Side-chain swaps in an antibody Fv against an XRE family regulator

The starting design was a 229-residue antibody Fv, modelled against the helices and loops of a DNA-binding XRE family transcriptional regulator from Bacillota.

Target: MVRNLKPQEVFAQRLKELREENQLTQEQLADQISTSKQVISRYEKNQREPGINIVAKIADFFQVSIDYLAGKINHK

Starting design: VH: EVQLVESGAEVKKPGSSVKVSCKASGYTFTDYAMHWVRQAPGQGLEWMGGINLKYDRTYYAQKFQGRVTITADESTSTAYMELSSLRSEDTAVYYCARSPLQAIHAMAVWGQGTTVTVSS VL: QSALTQPASVSGSLGQSVTISCTGTSSDVRNLNFVSWYQQHPGKAPNLMIYEKKRASGVSNRFSGSKSGNTASLTISGLQAEDEADYYCSSLLNVRNIVFGGGTKLTVL

The two are predicted to dock like this:
Amino acid sequence: MVRNLKPQEVFAQRLKELREENQLTQEQLADQISTSKQVISRYEKNQREPGINIVAKIADFFQVSIDYLAGKINHK
Amino acid sequence: EVQLVESGAEVKKPGSSVKVSCKASGYTFTDYAMHWVRQAPGQGLEWMGGINLKYDRTYYAQKFQGRVTITADESTSTAYMELSSLRSEDTAVYYCARSPLQAIHAMAVWGQGTTVTVSS
Amino acid sequence: QSALTQPASVSGSLGQSVTISCTGTSSDVRNLNFVSWYQQHPGKAPNLMIYEKKRASGVSNRFSGSKSGNTASLTISGLQAEDEADYYCSSLLNVRNIVFGGGTKLTVL
């Protein structure tokens, strides 16, 4: 049985972890993926669901899989 | 004062390996990232890889994956880069360079460079 | 794979301004947020001048960095003879990869 956290909840947690592990501010990450600091903040607070293109950009930048970001796997 | 002092020049034959050292002083060794950058004669700078000393994570440029090994010894504040299966095109000056973890792309302190010559 | 493209050479007269460009491919646009610039005199190690838009410690305010789209630029005003050197841009492609541009030779006339 797989855990039941929604992909958006897992994404919010893992986005924040990846950003902090790489010592990036929300503004730096927002600039990298062509969005605003406010949007990154809402993703990390689980207040906004990211589109697939944003998830792909984030996965590529952090060199992790989309499956990791969505909670389908637990390892990077 | 912050310093990076590299090991001396090396002359190597094709197929052998070289290991260049970079002794750091004047700062907390594990609070920074260390990079290795080479420059062939008359050519530009080429990033080879680096190590995030705080998290002991090593990164390699795709071109060098499988031939380069980057390590560090915290007790001596020394970083190492070993390049194997040497070819004539590996003849270059090899630099170590330090960057802060908050701006890993900002290589602000450089070693003096180590000349490695690969010839038959 | 795509790289950072710089002109091979640029020239400018003493006291004038010059701009050196650094252009990424479309896959490199997001990496231009982490661009750094290096000056290298013959026989010497590179020297960090600019990272993102900030001057490195001790660097003259004659040096400035900017970006527009997928092009970053280094501008040197009030050209001096000592500015004659090779200049490299560099960018973080992702958290695990850094690349350098091919370099630009600046000649001061």

HC and LC mark the binder's heavy and light chains, and numbering runs sequentially along each chain, not by an antibody scheme. The light chain made most of the initial contacts. LC F34 lay against target L24, Q28, Q32 and F61, while LC N94, V95 and R96 covered the stretch from target F61 to Q63, with a backbone hydrogen bond joining LC V95 to target F61. HC L101 rested on target Q23. Every structure and every effect on binding here was computed, not measured.

1. The first mutant combined LC N31L and LC N33L in CDR-L1. LC N31 had grazed target Q32, and LC N33 had leaned on target D31 and hydrogen-bonded to its backbone. With both swaps, predicted binding went down. No reliable pose emerged. Leucine's side chain cannot make that hydrogen bond, a plausible cost, but the swaps were not tested separately.

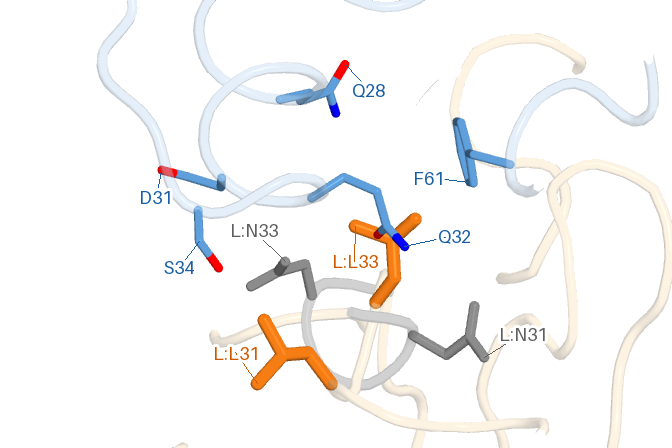
LC N31L and N33L laid onto the starting pose near target Q28, D31, Q32, S34 and F61, with old side chains gray, new ones orange and target residues blue. Only one of the repeated predictions is pictured each time, with dashes for its possible hydrogen bonds; a bond that most other predictions lack is treated as absent in the text.

2. LC F34L replaced the CDR-L1 ring that lay against target L24, Q28, Q32 and F61. Its computed effect was to weaken binding. The mutant could not be placed with confidence; perhaps, in this background, the smaller leucine covered too little of the patch.

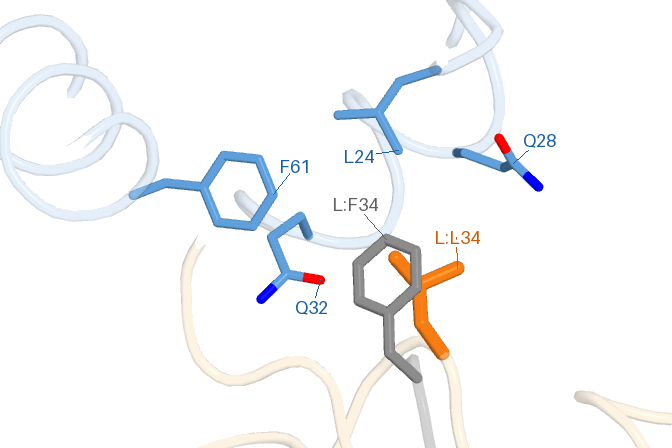
LC F34L beside target L24, Q28, Q32 and F61.

3. LC F34Q put an amide in place of the same ring. The prediction classed it as affinity-reducing. The pose was again uncertain, though a polar group would probably be a poor partner for target L24 and F61.

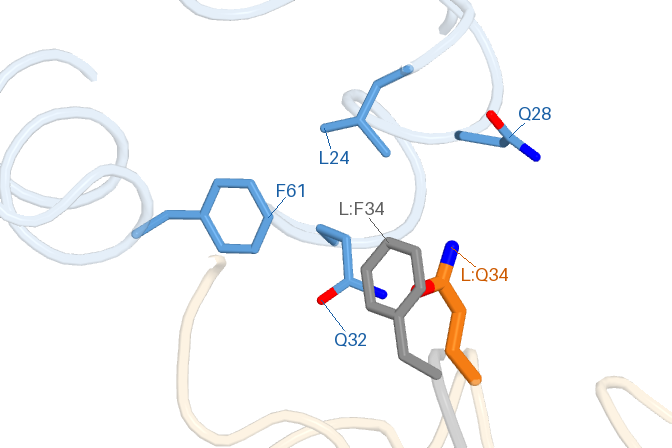
LC F34Q beside target L24, Q28, Q32 and F61.

4. HC P100L changed a CDR-H3 proline that had no consistent contact with the target. The computed call was stronger binding, and this became the working design. The leucine made no consistent contact either, but HC N52 gained a hydrogen bond to target Q23, and HC Y55 settled on that glutamine and bonded to the backbone of target E20. LC N33 lost its packing against target D31. Removing proline's backbone restraint may have let the heavy chain seat differently.

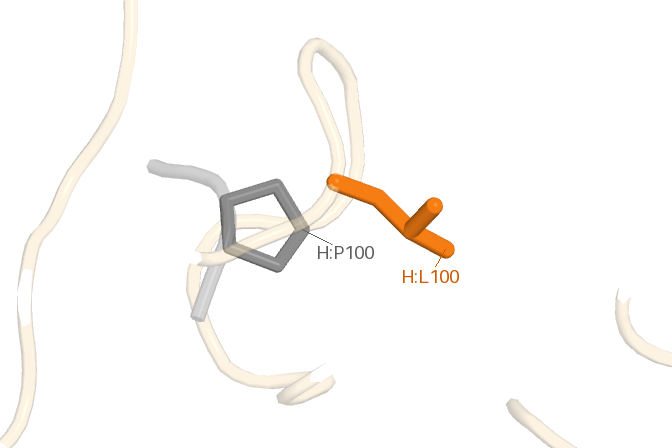
HC P100L, with no target residue near enough to draw.

5. HC L101F came with LC L93G. By now HC L101 only brushed target Q23, and LC L93 lightly touched target Q32 and F61. With these swaps, modelled binding fell. Both new residues kept those faint contacts, but target Q23 lost its bond to HC N52 and its packing with HC Y55, and LC N33 no longer packed against target Q32. Either the bulkier ring or the flexible glycine could have shifted the loops.

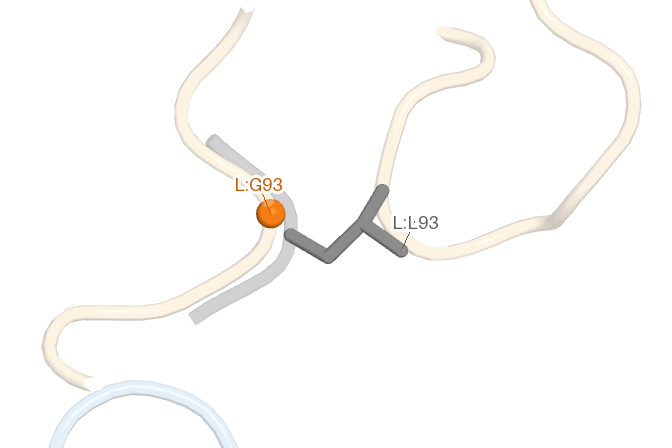
LC L93G, with no target residue near enough to draw.

6. HC K54L replaced a CDR-H2 lysine that just reached target Q23. The swap weakened predicted binding. Leucine touched the glutamine just as lightly, so the contacts did not explain the loss.

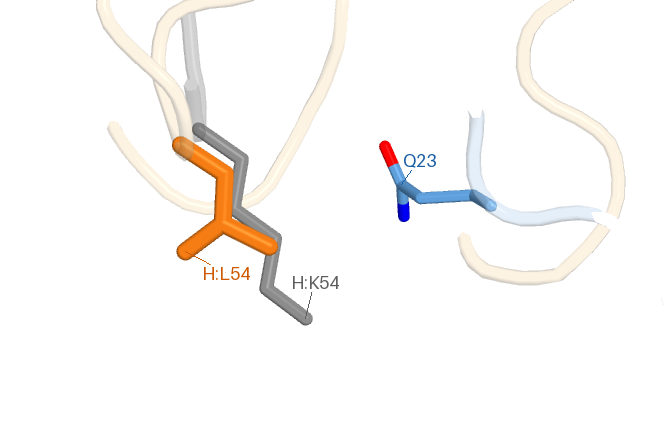
HC K54L beside target Q23.

7. LC N33Y enlarged a residue that now rested on target Q32. This mutant was computed to be affinity-reducing. Tyrosine reached target F61 as well as Q32, and the LC F34 backbone gained a hydrogen bond to target Q32. However, LC E52 lost its bond to target Q28, and LC L92 came off target F61. The ring seemed to win its contacts at its neighbours' expense.

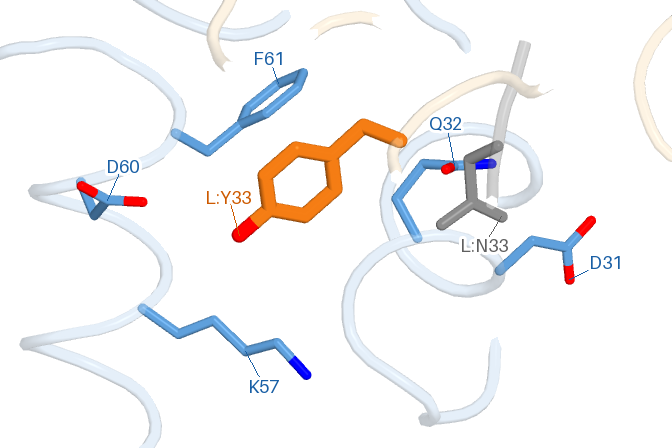
LC N33Y among target D31, Q32, K57, D60 and F61.

8. HC Y55T and LC F34S exchanged two rings for small hydroxyl side chains. HC Y55 had lain along target E20, E21 and Q23, bonding to the E20 backbone, and LC F34 still covered its patch around target L24 and F61. The forecast was much weaker binding. No dependable pose was found; stripping packing surface from both chains at once was the likely cause.

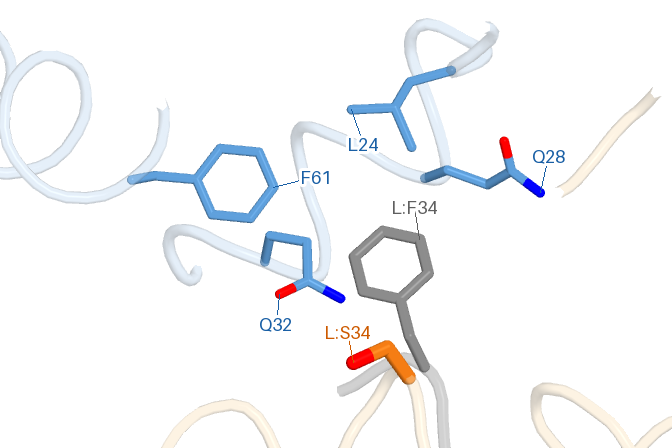
LC F34S beside target L24, Q28, Q32 and F61.

9. HC K54T again changed the lysine at the edge of target Q23. With threonine there, predicted binding dropped. The new residue had no consistent target contact. Since leucine had also fared worse, lysine's charge may have mattered near the acidic target E20 and E21, though no such contact was seen.

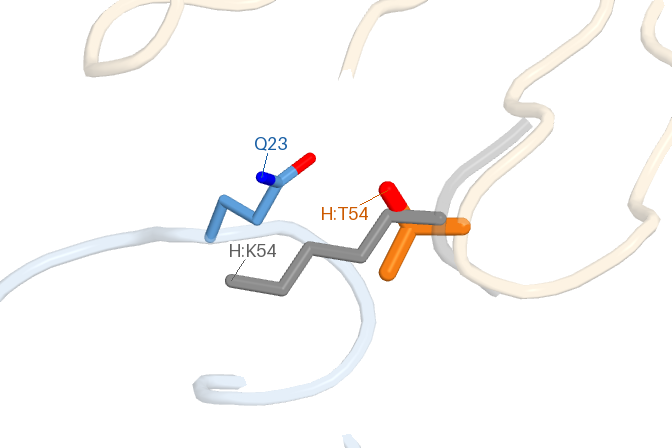
HC K54T beside target Q23.

10. HC N52V was paired with LC F34L. HC N52 had hydrogen-bonded to target Q23, and LC F34 had packed against target L24, Q28, Q32 and F61. The pair strengthened modelled binding, and both swaps entered the working design. Valine only grazed target Q23, and leucine packed against target Q28 alone. The backbones of HC D31 and A103 gained hydrogen bonds to target Q23, and HC I104 moved from there onto target L24, while HC Y55 gave up its bond to target E20 and its packing on Q23. The interface appeared to have resettled around backbone bonds. LC F34L alone had hurt the starting design, so its effect probably depended on HC V52 or L100, or its cost was outweighed.

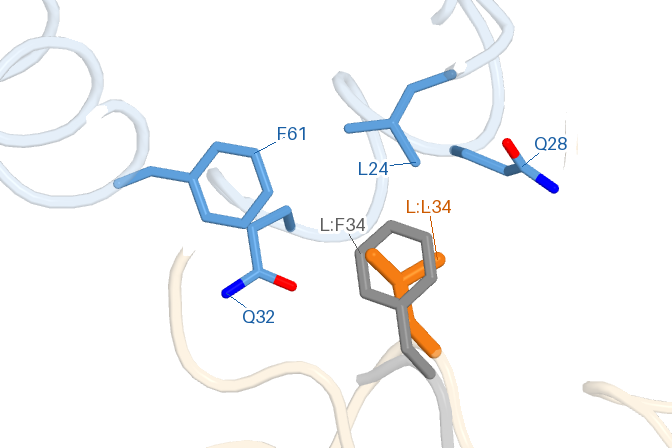
LC F34L beside target L24, Q28, Q32 and F61.

11. LC N94S shortened a CDR-L3 residue that sat against target F61 and Q63. It fell in the affinity-reducing class, by prediction. Serine kept the contact with target F61 but lost Q63, presumably for lack of reach.

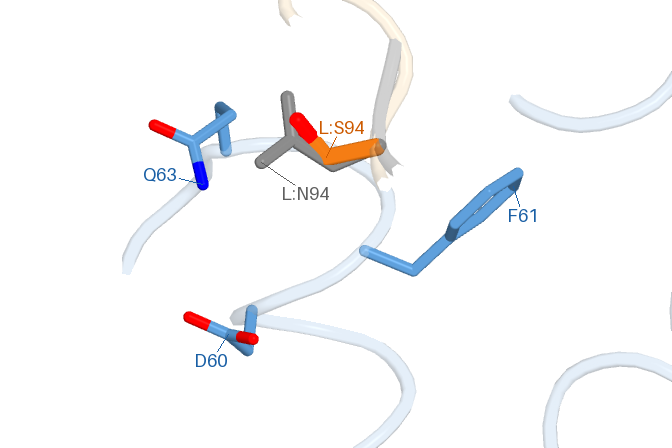
LC N94S near target D60, F61 and Q63.

12. HC Y32E accompanied LC N94M. The CDR-H1 tyrosine had brushed target Q23, and the asparagine had spanned target F61 and Q63. The computed verdict was far weaker binding. Methionine kept both partners, while glutamate made no consistent contact. HC I104 left target L24, although the HC Q102 backbone gained a bond to target Q23. Lost hydrophobic packing or the added negative charge may have been responsible, but neither swap could be singled out.

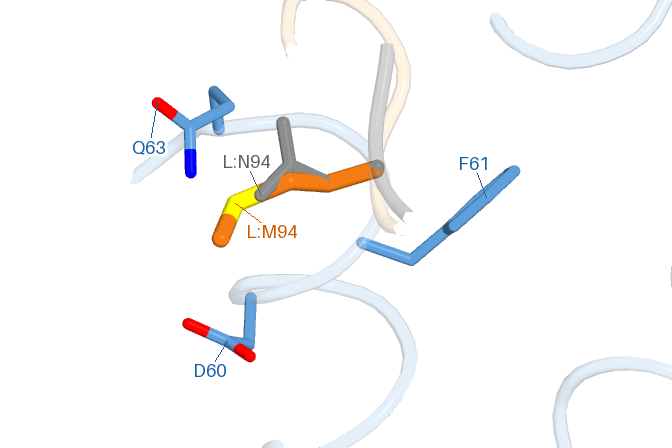
LC N94M near target D60, F61 and Q63.

13. HC A103S was combined with LC R96N. The alanine had bonded backbone to backbone with target Q23, and the arginine had lain against target Q63. With both swaps, predicted binding rose sharply, and they were carried forward. Serine kept the backbone bond and added a hydrogen bond to target Q28, while HC I104 gained its own bond to the target Q23 backbone. LC N96 only grazed target Q63. The small hydroxyl plausibly pinned CDR-H3 against the target loop, though removing the arginine may also have helped.

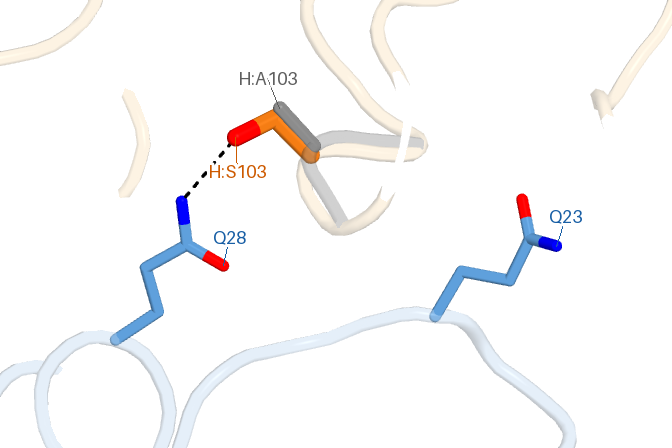
HC A103S beside target Q23 and Q28.

14. HC Q102K added a charge at a CDR-H3 position that skimmed target Q23, L24, T25 and Q28. It left computed binding about as it was, and the swap was not kept. Lysine made the same glancing contacts, though LC L34 lost a contact it had by then made with target F61. The position seemed loose enough for either long polar side chain.

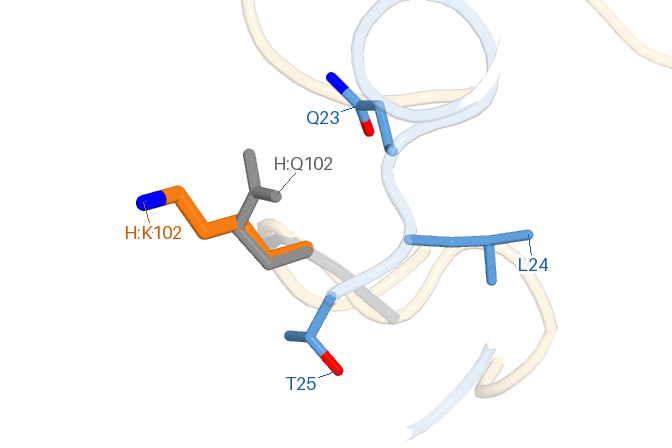
HC Q102K near target Q23, L24 and T25.

15. HC I104Y came with LC N94V. The isoleucine had packed against target N22 and L24 and bonded to the Q23 backbone; the asparagine still touched target F61 and Q63. The prediction classed this mutant as strongly affinity-reducing. Tyrosine kept the backbone bond but packed against target Q23 instead, and valine added target D60 to the old partners. HC A33 and V52 gained contacts with target Q23, as did LC N96 with target Q63, but LC L34 came off target F61. The gains apparently could not replace the lost hydrophobic packing, although the two swaps were not separated.

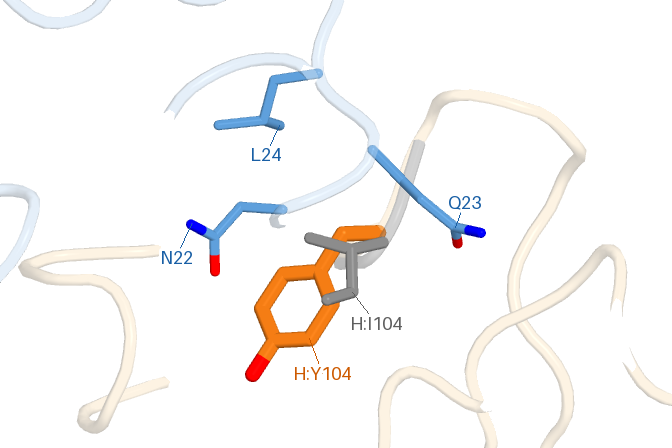
HC I104Y near target N22, Q23 and L24.

The best design was mutant 13, carrying HC N52V, P100L and A103S with LC F34L and R96N. It was predicted to bind far better than the start.

Final design: VH: EVQLVESGAEVKKPGSSVKVSCKASGYTFTDYAMHWVRQAPGQGLEWMGGIVLKYDRTYYAQKFQGRVTITADESTSTAYMELSSLRSEDTAVYYCARSLLQSIHAMAVWGQGTTVTVSS VL: QSALTQPASVSGSLGQSVTISCTGTSSDVRNLNLVSWYQQHPGKAPNLMIYEKKRASGVSNRFSGSKSGNTASLTISGLQAEDEADYYCSSLLNVNNIVFGGGTKLTVL

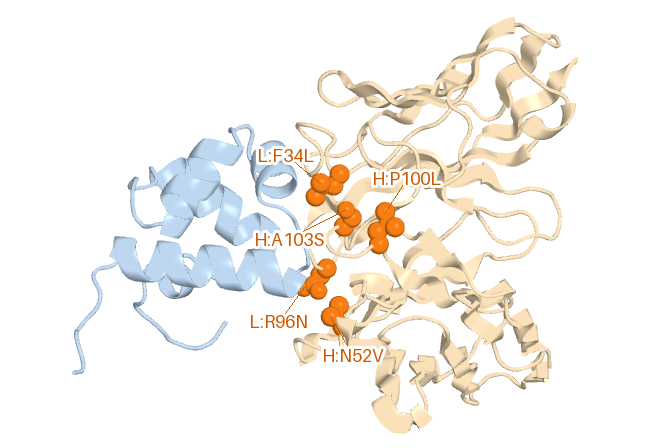
The final complex, with the target pale blue, the binder pale orange and side chains that differ from the start as orange spheres.

The predictions favored a binder that held two parts of this target. At the loop around target Q23, the backbones of HC D31, S103 and I104 supplied hydrogen bonds, with a small hydroxyl at HC 103 reaching target Q28 and an aliphatic side chain at HC 104 covering target L24. Alongside, HC Y55 lay on target E20 and E21, HC R57 formed a salt bridge with target E21, and HC Y59 bonded to target N22. Around target F61, the hydrophobic LC L34, L92 and V95 provided packing, and asparagine at LC 94 bridged to target Q63.

Away from the close contacts, the predictions preferred leucine over proline at HC 100 and lysine at HC 54. They disfavored polar side chains at LC 34, bulky replacements for LC N33, and mutants that pulled HC 104 off target L24, even when new contacts formed elsewhere.